# Redesigning a minibinder against a tail assembly protein, one side chain at a time

The target is a tail assembly protein from Alphaproteobacteria: MPSLTVCHPAPDGWSTPYVGIPFVDGGRDRAGCDCWGLVHLVYREVIGINLPTYGEISAHDVARVTERIREDSAGAPWLPVTGAPRPFDVLVMRGKPLHVGVMVDAAHVLHVEAATSAVIVPVSRAPQVRWRREGTFRHEALA

The starting design is a 79-residue minibinder: DEDYDFNREKAGRIGFLLHIVVDLDGEEAESYLPARSYADALEQVRYFARMSLDVAADFRLSPSSVRIRYRIERVPLKQ

Predicted complex (target, then binder):
């Protein structure tokens, strides 16, 4: 059974099987993911939470999903994180469209973008993340 | 450190390693990223260039505040 508690420590090695998944616009399985699709896949497979898929998926639709996470404070399942990130927190990054990834630990994010496959990178040093951080959000079921 | 070791290991499965350094207004950031081909690695460099210019604009910095260095290496496949 997957662990119910992911706040600390996350199960060792849960994140590395996702590295290398190719970017596929609208994808949400191991054959390919877009940025939200990767978050969705991790939540479903590792912790058993089915996040919204937001229907038809395009670069546009990824932007709408990320804006909803960022701006949906009124009744959303997402709570802003003001302390250190934990595994499974969603990192929102600036861009057009906005970009998302899932935290592996307090310092590393798993994410996928059109130019890359899925990678784990340090949030403080990697150029794709370092200057783009907009906020970190925790699903209410993991609070 | 951990980024370096981890991504270098993954590059051994797909054949190429991109080392990229972005300097934005005197601050450097770097990554090592796996790539499937030279062409894929170059496309990643182009992505970093565009992303970095967008970031500079958001900070009201000129395009000349962005400098990019990179190296693409063929990596022997593991086992």
């Amino acid at each position: 059974m997957p662990s119910l508690t992911v706040c600390h420590p996350a199960p060792d090695g849960w994140s590395t099987p996702y590295v290398g998944i190719p970017f596929v616009d609208g994808g949400r399985d191991r054959a390919g993911c877009d940025c939200w699709g990767l978050v969705h896949l991790v939540y479903r497979e590792v912790i058993g939470i089915n996040l919204p898929t937001y229907g038809e998926i395009s670069a546009h639709d990824v932007a709408r999903v990320t804006e909803r996470i960022r701006e949906d404070s009124a009744g959303a399942p997402w709570l802003p994180v003001t302390g250190a990130p934990r595994p499974f927190d969603v990192l929102v990054m600036r861009g057009k469209p906005l970009h998302v990834g899932v935290m592996v630990d307090a310092a590393h994010v798993l994410h996928v973008e059109a130019a890359t496959s899925a990678v784990i990178v340090p949030v403080s040093r990697a150029p794709q993340v370092r200057w783009r951080r907009e906020g970190t959000f925790r699903h209410e079921a993991l609070a | 450190d951990e980024d370096y070791d981890f991504n270098r290991e993954k590059a051994g499965r797909i054949g190429f390693l991109l080392h990229i350094v972005v300097d934005l207004d005197g601050e450097e950031a770097e990554s090592y990223l796996p790539a499937r081909s030279y062409a894929d690695a170059l496309e990643q460099v182009r992505y970093f260039a565009r992303m970095s210019l967008d970031v500079a604009a958001d900070f009201r910095l000129s395009p000349s505040s962005v400098r990019i260095r990179y190296r693409i290496e063929r990596v022997p496949l593991k086992q």

Much of the site lies between target residues Glu113 and Arg132. This stretch offers nonpolar surface at Val119, Ile120, Pro122, Pro127 and Trp131, interspersed with polar Gln128 and positively charged Arg125 and Arg130. Target Thr16, Val19, Arg94 and His108 also contribute. The binder meets this surface with its N-terminal loop, two helices and two strands.

Every structure and binding outcome described here is a computational prediction, not a measurement. Each variant makes one substitution in the running best, which is initially the starting design.

## 1. D1E

Asp1, at the tip of the binder's N-terminal loop, forms a salt bridge with target Arg125. With glutamate in its place, the modelled interface is essentially unchanged. The longer side chain only grazes Arg125, which suggests that this terminal salt bridge contributes little. Asp1 stays.

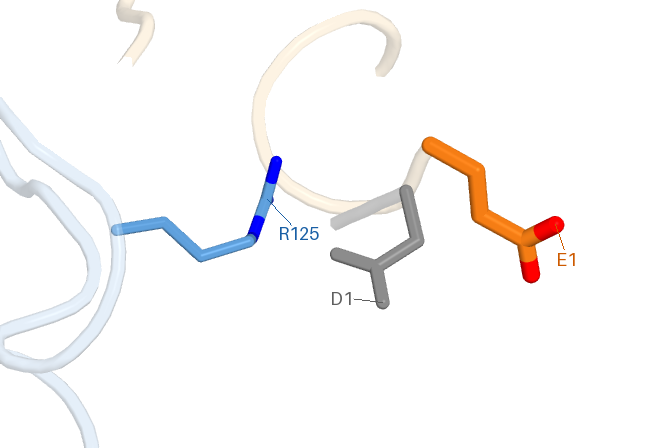
D1E beside target Arg125, with the old side chain in gray, the new one in orange and the target in blue. These views use one predicted model apiece and draw its polar contacts as dashes; only those that persist from model to model count as bonds in the text.

## 2. E27L

Glu27, on the binder's second strand, pairs with target Arg130. Leucine here is predicted to destabilize the complex. It makes only glancing contact with target Arg130 and Trp131, and although binder Met51 gains contact with target Pro127, binder Asp1 loses its salt bridge. Nonpolar bulk seems a poor exchange for a complementary charge, and Glu27 is kept.

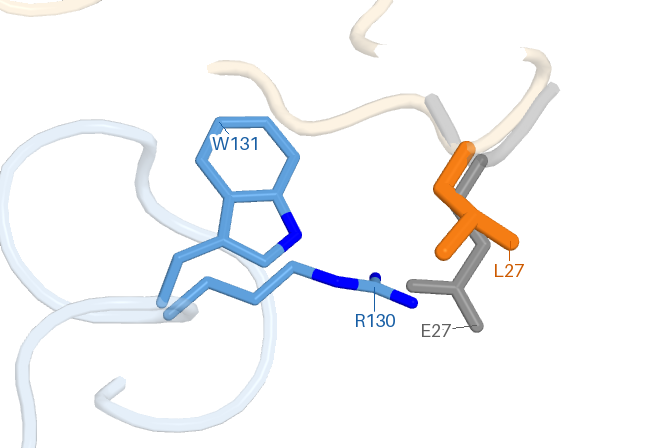
E27L with target Arg130 and Trp131.

## 3. E27R

This substitution reverses the charge that binder Glu27 presents to target Arg130. The modelled interface deteriorates, and the variant cannot be placed reliably on the target. Repulsion between the arginines is plausible, but losing the acidic partner of Arg130 would explain both this result and the leucine one. The variant is dropped.

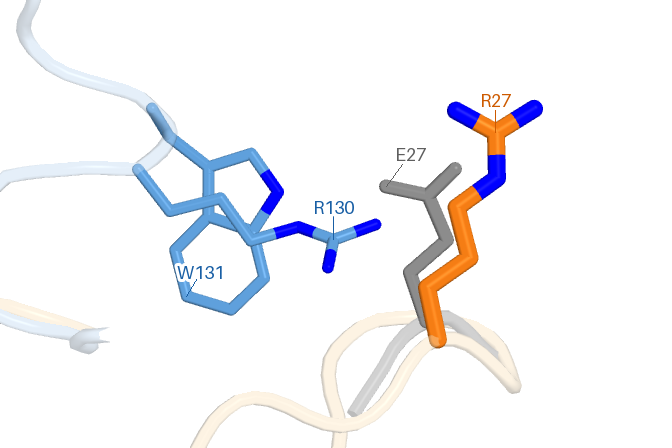
E27R with target Arg130 and Trp131.

## 4. F6A

Phe6, in the binder's first helix, rests against target Thr16 and Ile120. When it is trimmed to alanine, the modelled interface improves. Ala6 merely brushes target Thr16 and Val19, so added contact does not explain the gain. Perhaps the ring keeps the helix from settling against the target. F6A enters the running best.

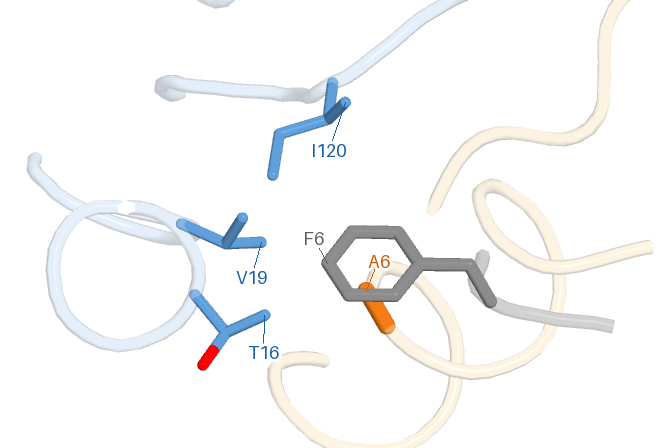
F6A among target Thr16, Val19 and Ile120.

## 5. N7Q

In the running best, binder Asn7 lies against target Val119 and hydrogen-bonds to the backbone of target Ile120. Lengthening it to glutamine is predicted to destabilize the complex severely. The hydrogen bond survives, but the Val119 contact does not. Asparagine, which is retained, probably has just the reach to do both jobs.

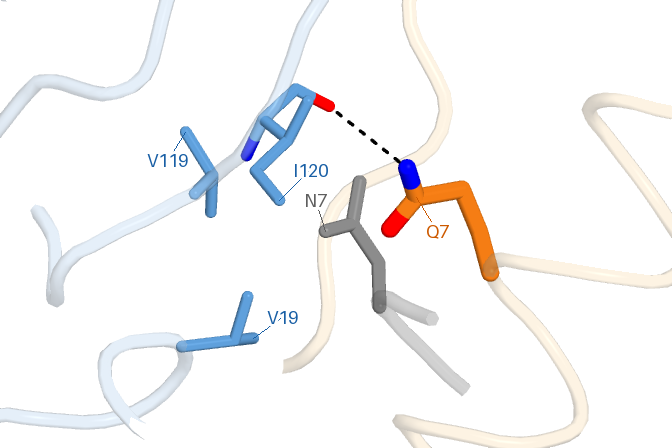
N7Q near target Val19, Val119 and Ile120.

## 6. Y47W

Tyr47, in the binder's second helix, hydrogen-bonds to target Glu113 and leans on both that residue and Ala115. Tryptophan is predicted to stabilize the complex. It gives up the hydrogen bond but still covers both residues and also reaches target Gln128. The broader ring apparently more than repays the lost bond. The running best becomes F6A+Y47W.

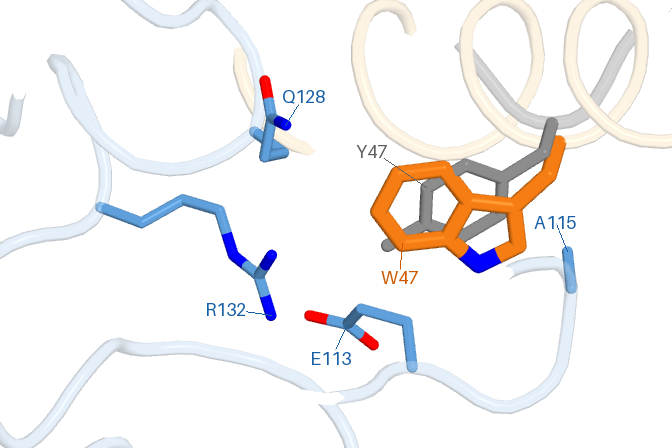
Y47W with target Glu113, Ala115, Gln128 and Arg132.

## 7. N7W

Tryptophan replaces binder Asn7, the amide that contacts target Val119 and the Ile120 backbone. The modelled interface deteriorates. Trp7 keeps neither interaction and only skims target Val19. Elsewhere, binder Lys10 leaves target Gly20, while binder Ser31 meets target Pro127. The ring likely cannot fit where the short amide does, so Asn7 remains.

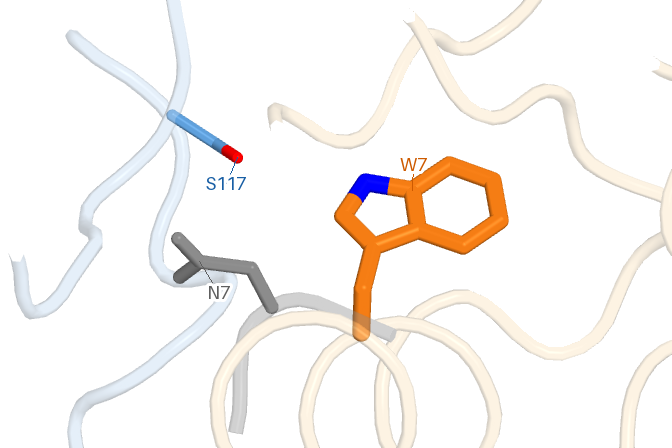
N7W with target Ser117, the old binder superimposed on the new pose.

## 8. E2R

Glu2, in the binder's N-terminal loop, now sits near the like-charged target Asp105. Switching to arginine leaves the predicted stability about the same. Arg2 does form a salt bridge with Asp105 and lies against target His108, but charge pairs on a presumably exposed loop compete with water and may yield little. The substitution is not adopted.

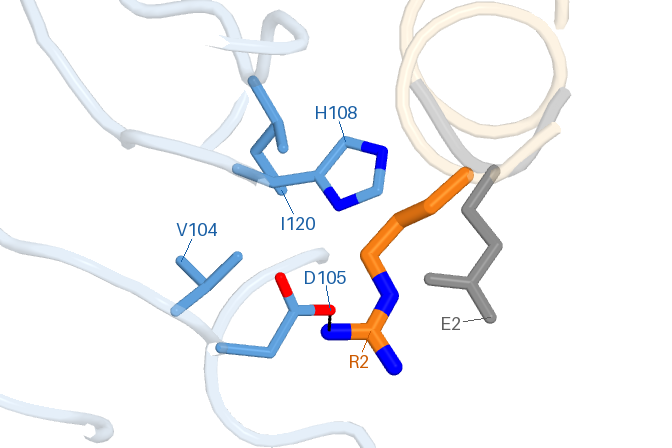
E2R near target Val104, Asp105, His108 and Ile120.

## 9. L24I

Leu24, on the binder's first strand, contacts target Trp131. With its isomer isoleucine, the modelled interface holds steady. Ile24 still touches the ring, while binder Met51 loses contact with target Gln128. Moving the branch point at constant size seems to matter little, and the running best is unchanged.

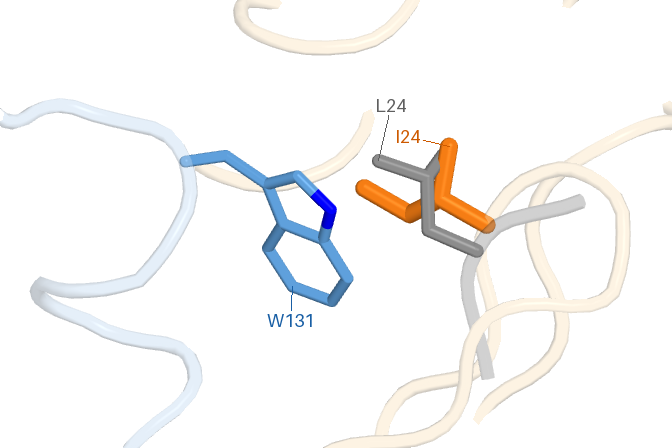
L24I beside target Trp131.

## 10. D3A

Binder Asp3 touches target Val121 and Pro122 and forms a salt bridge with target Arg125. Alanine is predicted neither to stabilize nor to destabilize the complex appreciably. Ala3 sits against target Ile120 and Val121, and this nonpolar contact may offset the missing charge pair. Asp3 stays.

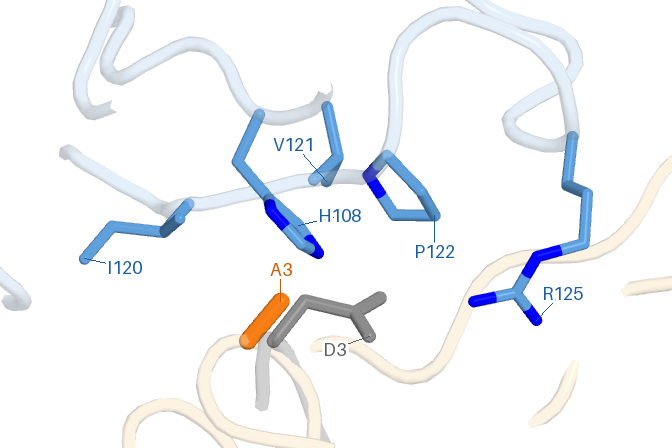
D3A with target His108, Ile120, Val121, Pro122 and Arg125.

## 11. S31F

Ser31, on the binder's second strand, hydrogen-bonds to target Gln128. With phenylalanine there, the modelled interface deteriorates sharply, and no dependable binding arrangement emerges. The ring cannot supply the hydrogen bond and is probably too large for the space. Serine is kept.

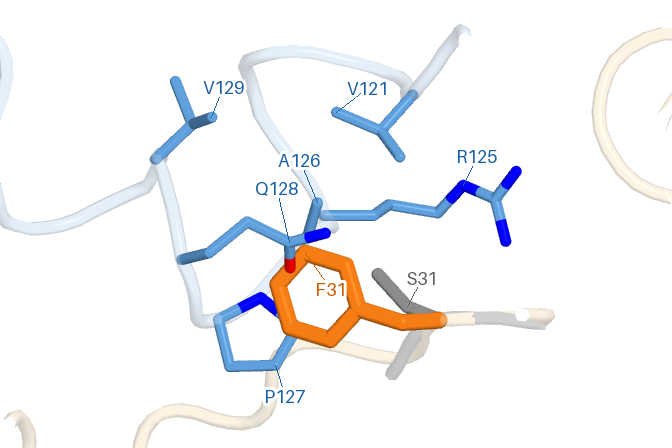
S31F overlaid on the earlier design's pose, with target Val121 and Arg125 through Val129.

## 12. E2D

Aspartate shortens binder Glu2, the acid near target Asp105, while preserving its charge. The modelled interface is much as before. Asp2 makes only marginal contact with target His108. Together with the arginine result, this suggests that the position is fairly indifferent to length and charge. Glu2 remains.

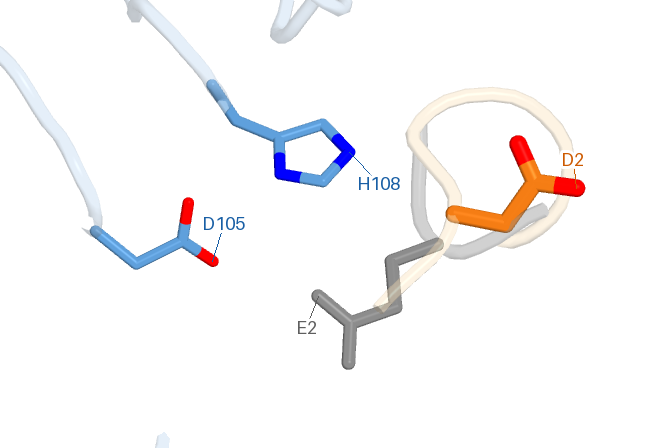
E2D near target Asp105 and His108.

## 13. S31N

Binder Ser31, the hydrogen-bond partner of target Gln128, becomes asparagine. The substitution is predicted to destabilize the complex greatly. Asn31 presses against target Val121 and Ala126 without bonding to Gln128, and binder Asp3 picks up contact with target His108. Polarity alone seems insufficient, since the bond probably depends on serine's short reach. The variant is set aside.

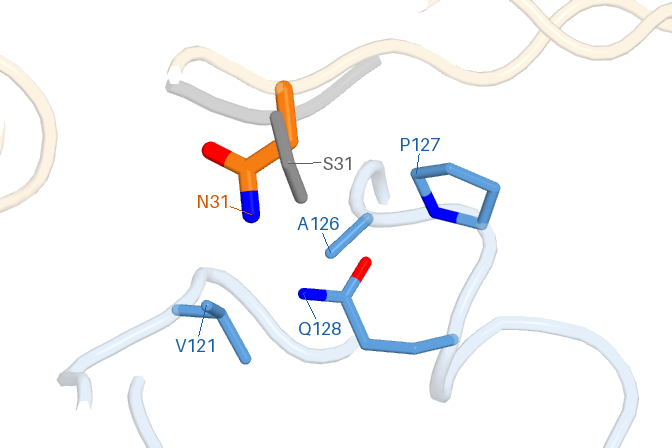
S31N among target Val121, Ala126, Pro127 and Gln128.

## 14. L24A

Binder Leu24, which lies against target Trp131, is cut back to alanine. The modelled interface improves. Ala24 still reaches Trp131, and changes appear elsewhere: binder Asp3 hydrogen-bonds to target His108, and binder Tyr4 settles onto target Val121 and Pro122, though binder Met51 leaves target Gln128. Less bulk may let the binder seat itself differently and engage its N-terminal loop. The running best becomes F6A+L24A+Y47W.

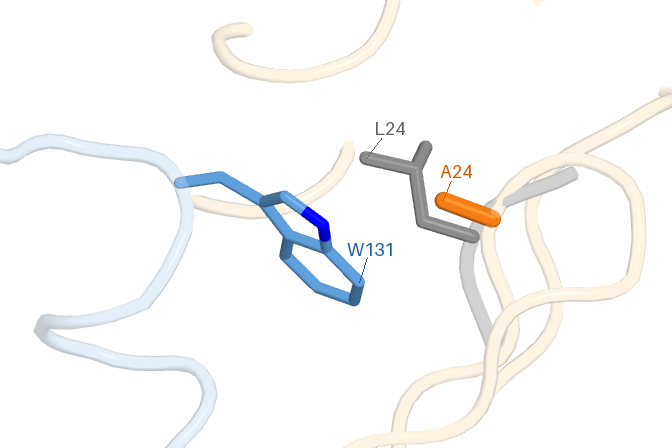
L24A beside target Trp131.

## 15. F59N

Phe59, in the binder's second helix, also touches target Trp131. Replacing it with asparagine makes little difference to the modelled interface. Asn59 has no persistent target contact, so the phenyl ring appears dispensable, perhaps because other binder residues already surround Trp131. The running best keeps Phe59.

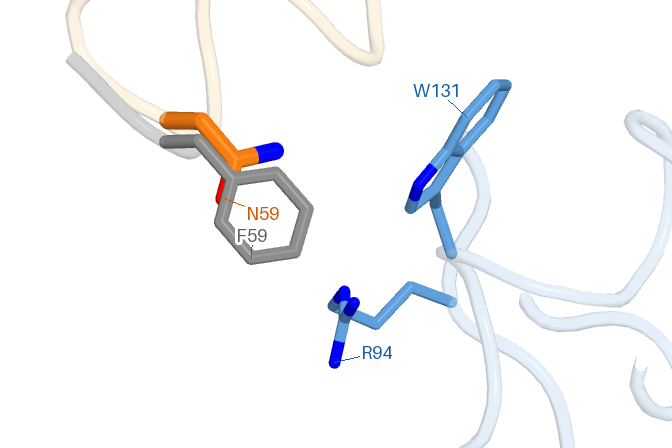
F59N with target Arg94 and Trp131.

## 16. S31Y

Binder Ser31 now contacts target Pro127 as well as bonding to Gln128. Tyrosine is predicted to destabilize the complex strongly, and the binder's placement becomes uncertain. A hydroxyl at the far end of a ring presumably cannot stand in for one close to the backbone. Ser31 stays.

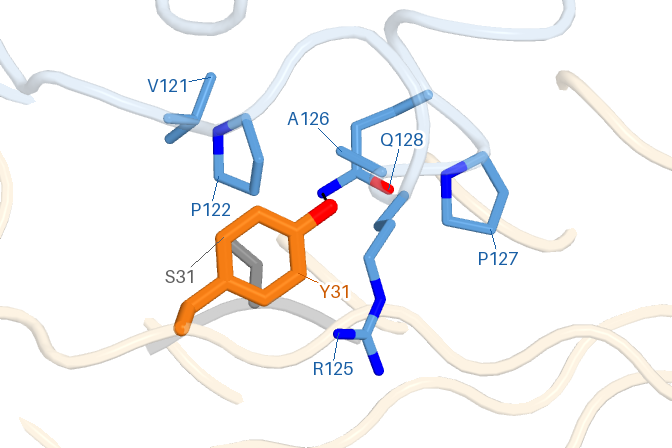
S31Y with target Val121, Pro122 and Arg125 through Gln128.

## 17. F48L

Phe48, in the binder's second helix, covers target Pro127 and Gln128. On changing it to leucine, the modelled interface deteriorates markedly. Leu48 touches the same residues, but other contacts shift. Binder Trp47 loses Gln128, binder Met51 loses Pro127, and a hydrogen bond from binder Glu27 to target Trp131 disappears, while binder Val55 gains target Arg132. The flat ring may hold the surrounding interface in register, and it is retained.

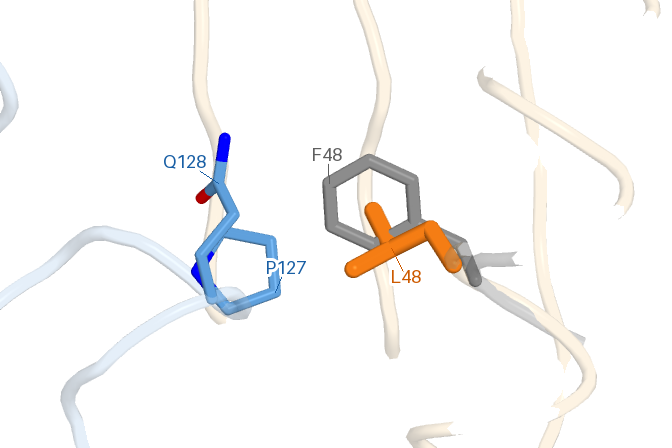
F48L against target Pro127 and Gln128.

## 18. S31E

Glutamate takes the place of binder Ser31, which touches target Pro127 and bonds to Gln128. A large destabilization of the complex is predicted. Glu31 contacts target Ala126 and Pro127 but lacks the Gln128 bond, and binder Glu27 loses its bond to target Trp131. New contacts from binder Glu28 and Ala29 to target Arg130, and from binder Val55 to target Arg132, do not compensate. Extra size and the missing Gln128 bond are again the likely causes, and serine is kept.

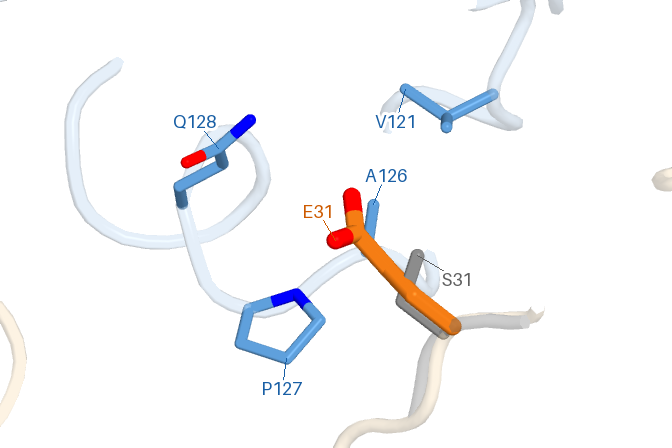
S31E among target Val121, Ala126, Pro127 and Gln128.

## 19. Y4V

Tyr4, in the binder's N-terminal loop, lies across target Val121 and Pro122. With valine, the modelled interface deteriorates steeply. Val4 finds no lasting contact, and binder Ser31 slips off target Pro127. Binder Asp3 gains packing against target His108 and Ile120, and binder Met51 against target Gln128, without making up the loss. Valine is probably too short to reach the patch, so Tyr4 remains.

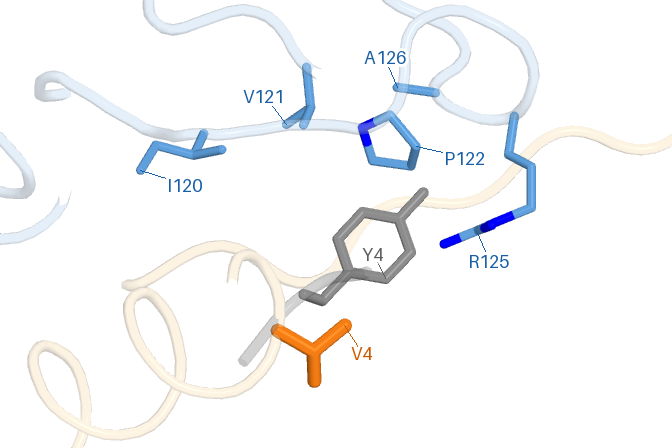
Y4V near target Ile120, Val121, Pro122, Arg125 and Ala126.

## The resulting design

The best design overall is F6A+L24A+Y47W. Its modelled interface improves greatly on the starting one and is predicted with confidence.

Its sequence is: DEDYDANREKAGRIGFLLHIVVDADGEEAESYLPARSYADALEQVRWFARMSLDVAADFRLSPSSVRIRYRIERVPLKQ

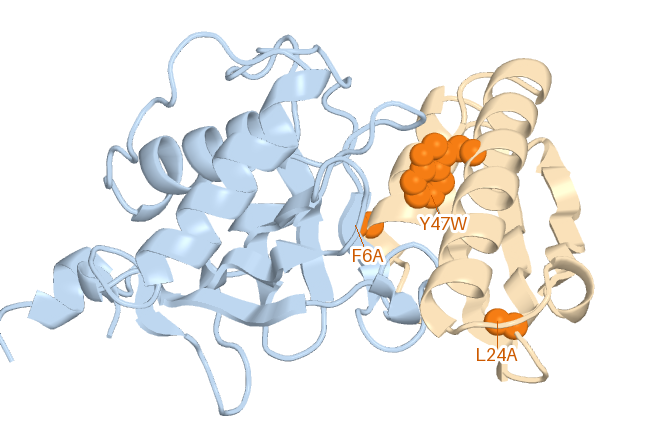
The whole final complex, with the target in pale blue, the binder in pale orange and the side chains from F6A+L24A+Y47W as orange spheres.

## What this target wants from a binder

The predictions favor a close fit around target Pro127 and Gln128, with a small hydrogen-bonding serine at binder position 31, phenylalanine at 48 and a broad tryptophan at 47. Along the target strand from Val119 to Pro122, they favor the short amide of binder Asn7 and the long aromatic reach of binder Tyr4. An acid is preferred at binder position 27, opposite target Arg130.

At binder positions 6 and 24, alanine is predicted to serve better than the larger nonpolar residues tried. Binder positions 1, 2, 3 and 59 tolerate the substitutions tested. Binder Val22, Ala29 and Val55 provide nonpolar contact with target Trp131 in the model, but their preferences are untested.

The predictions argue against enlarging binder Ser31 or Asn7, exchanging the rings of Tyr4 or Phe48 for smaller aliphatic groups, and removing the negative charge of Glu27. They reward side chains sized to their place on this target more consistently than they reward added contacts.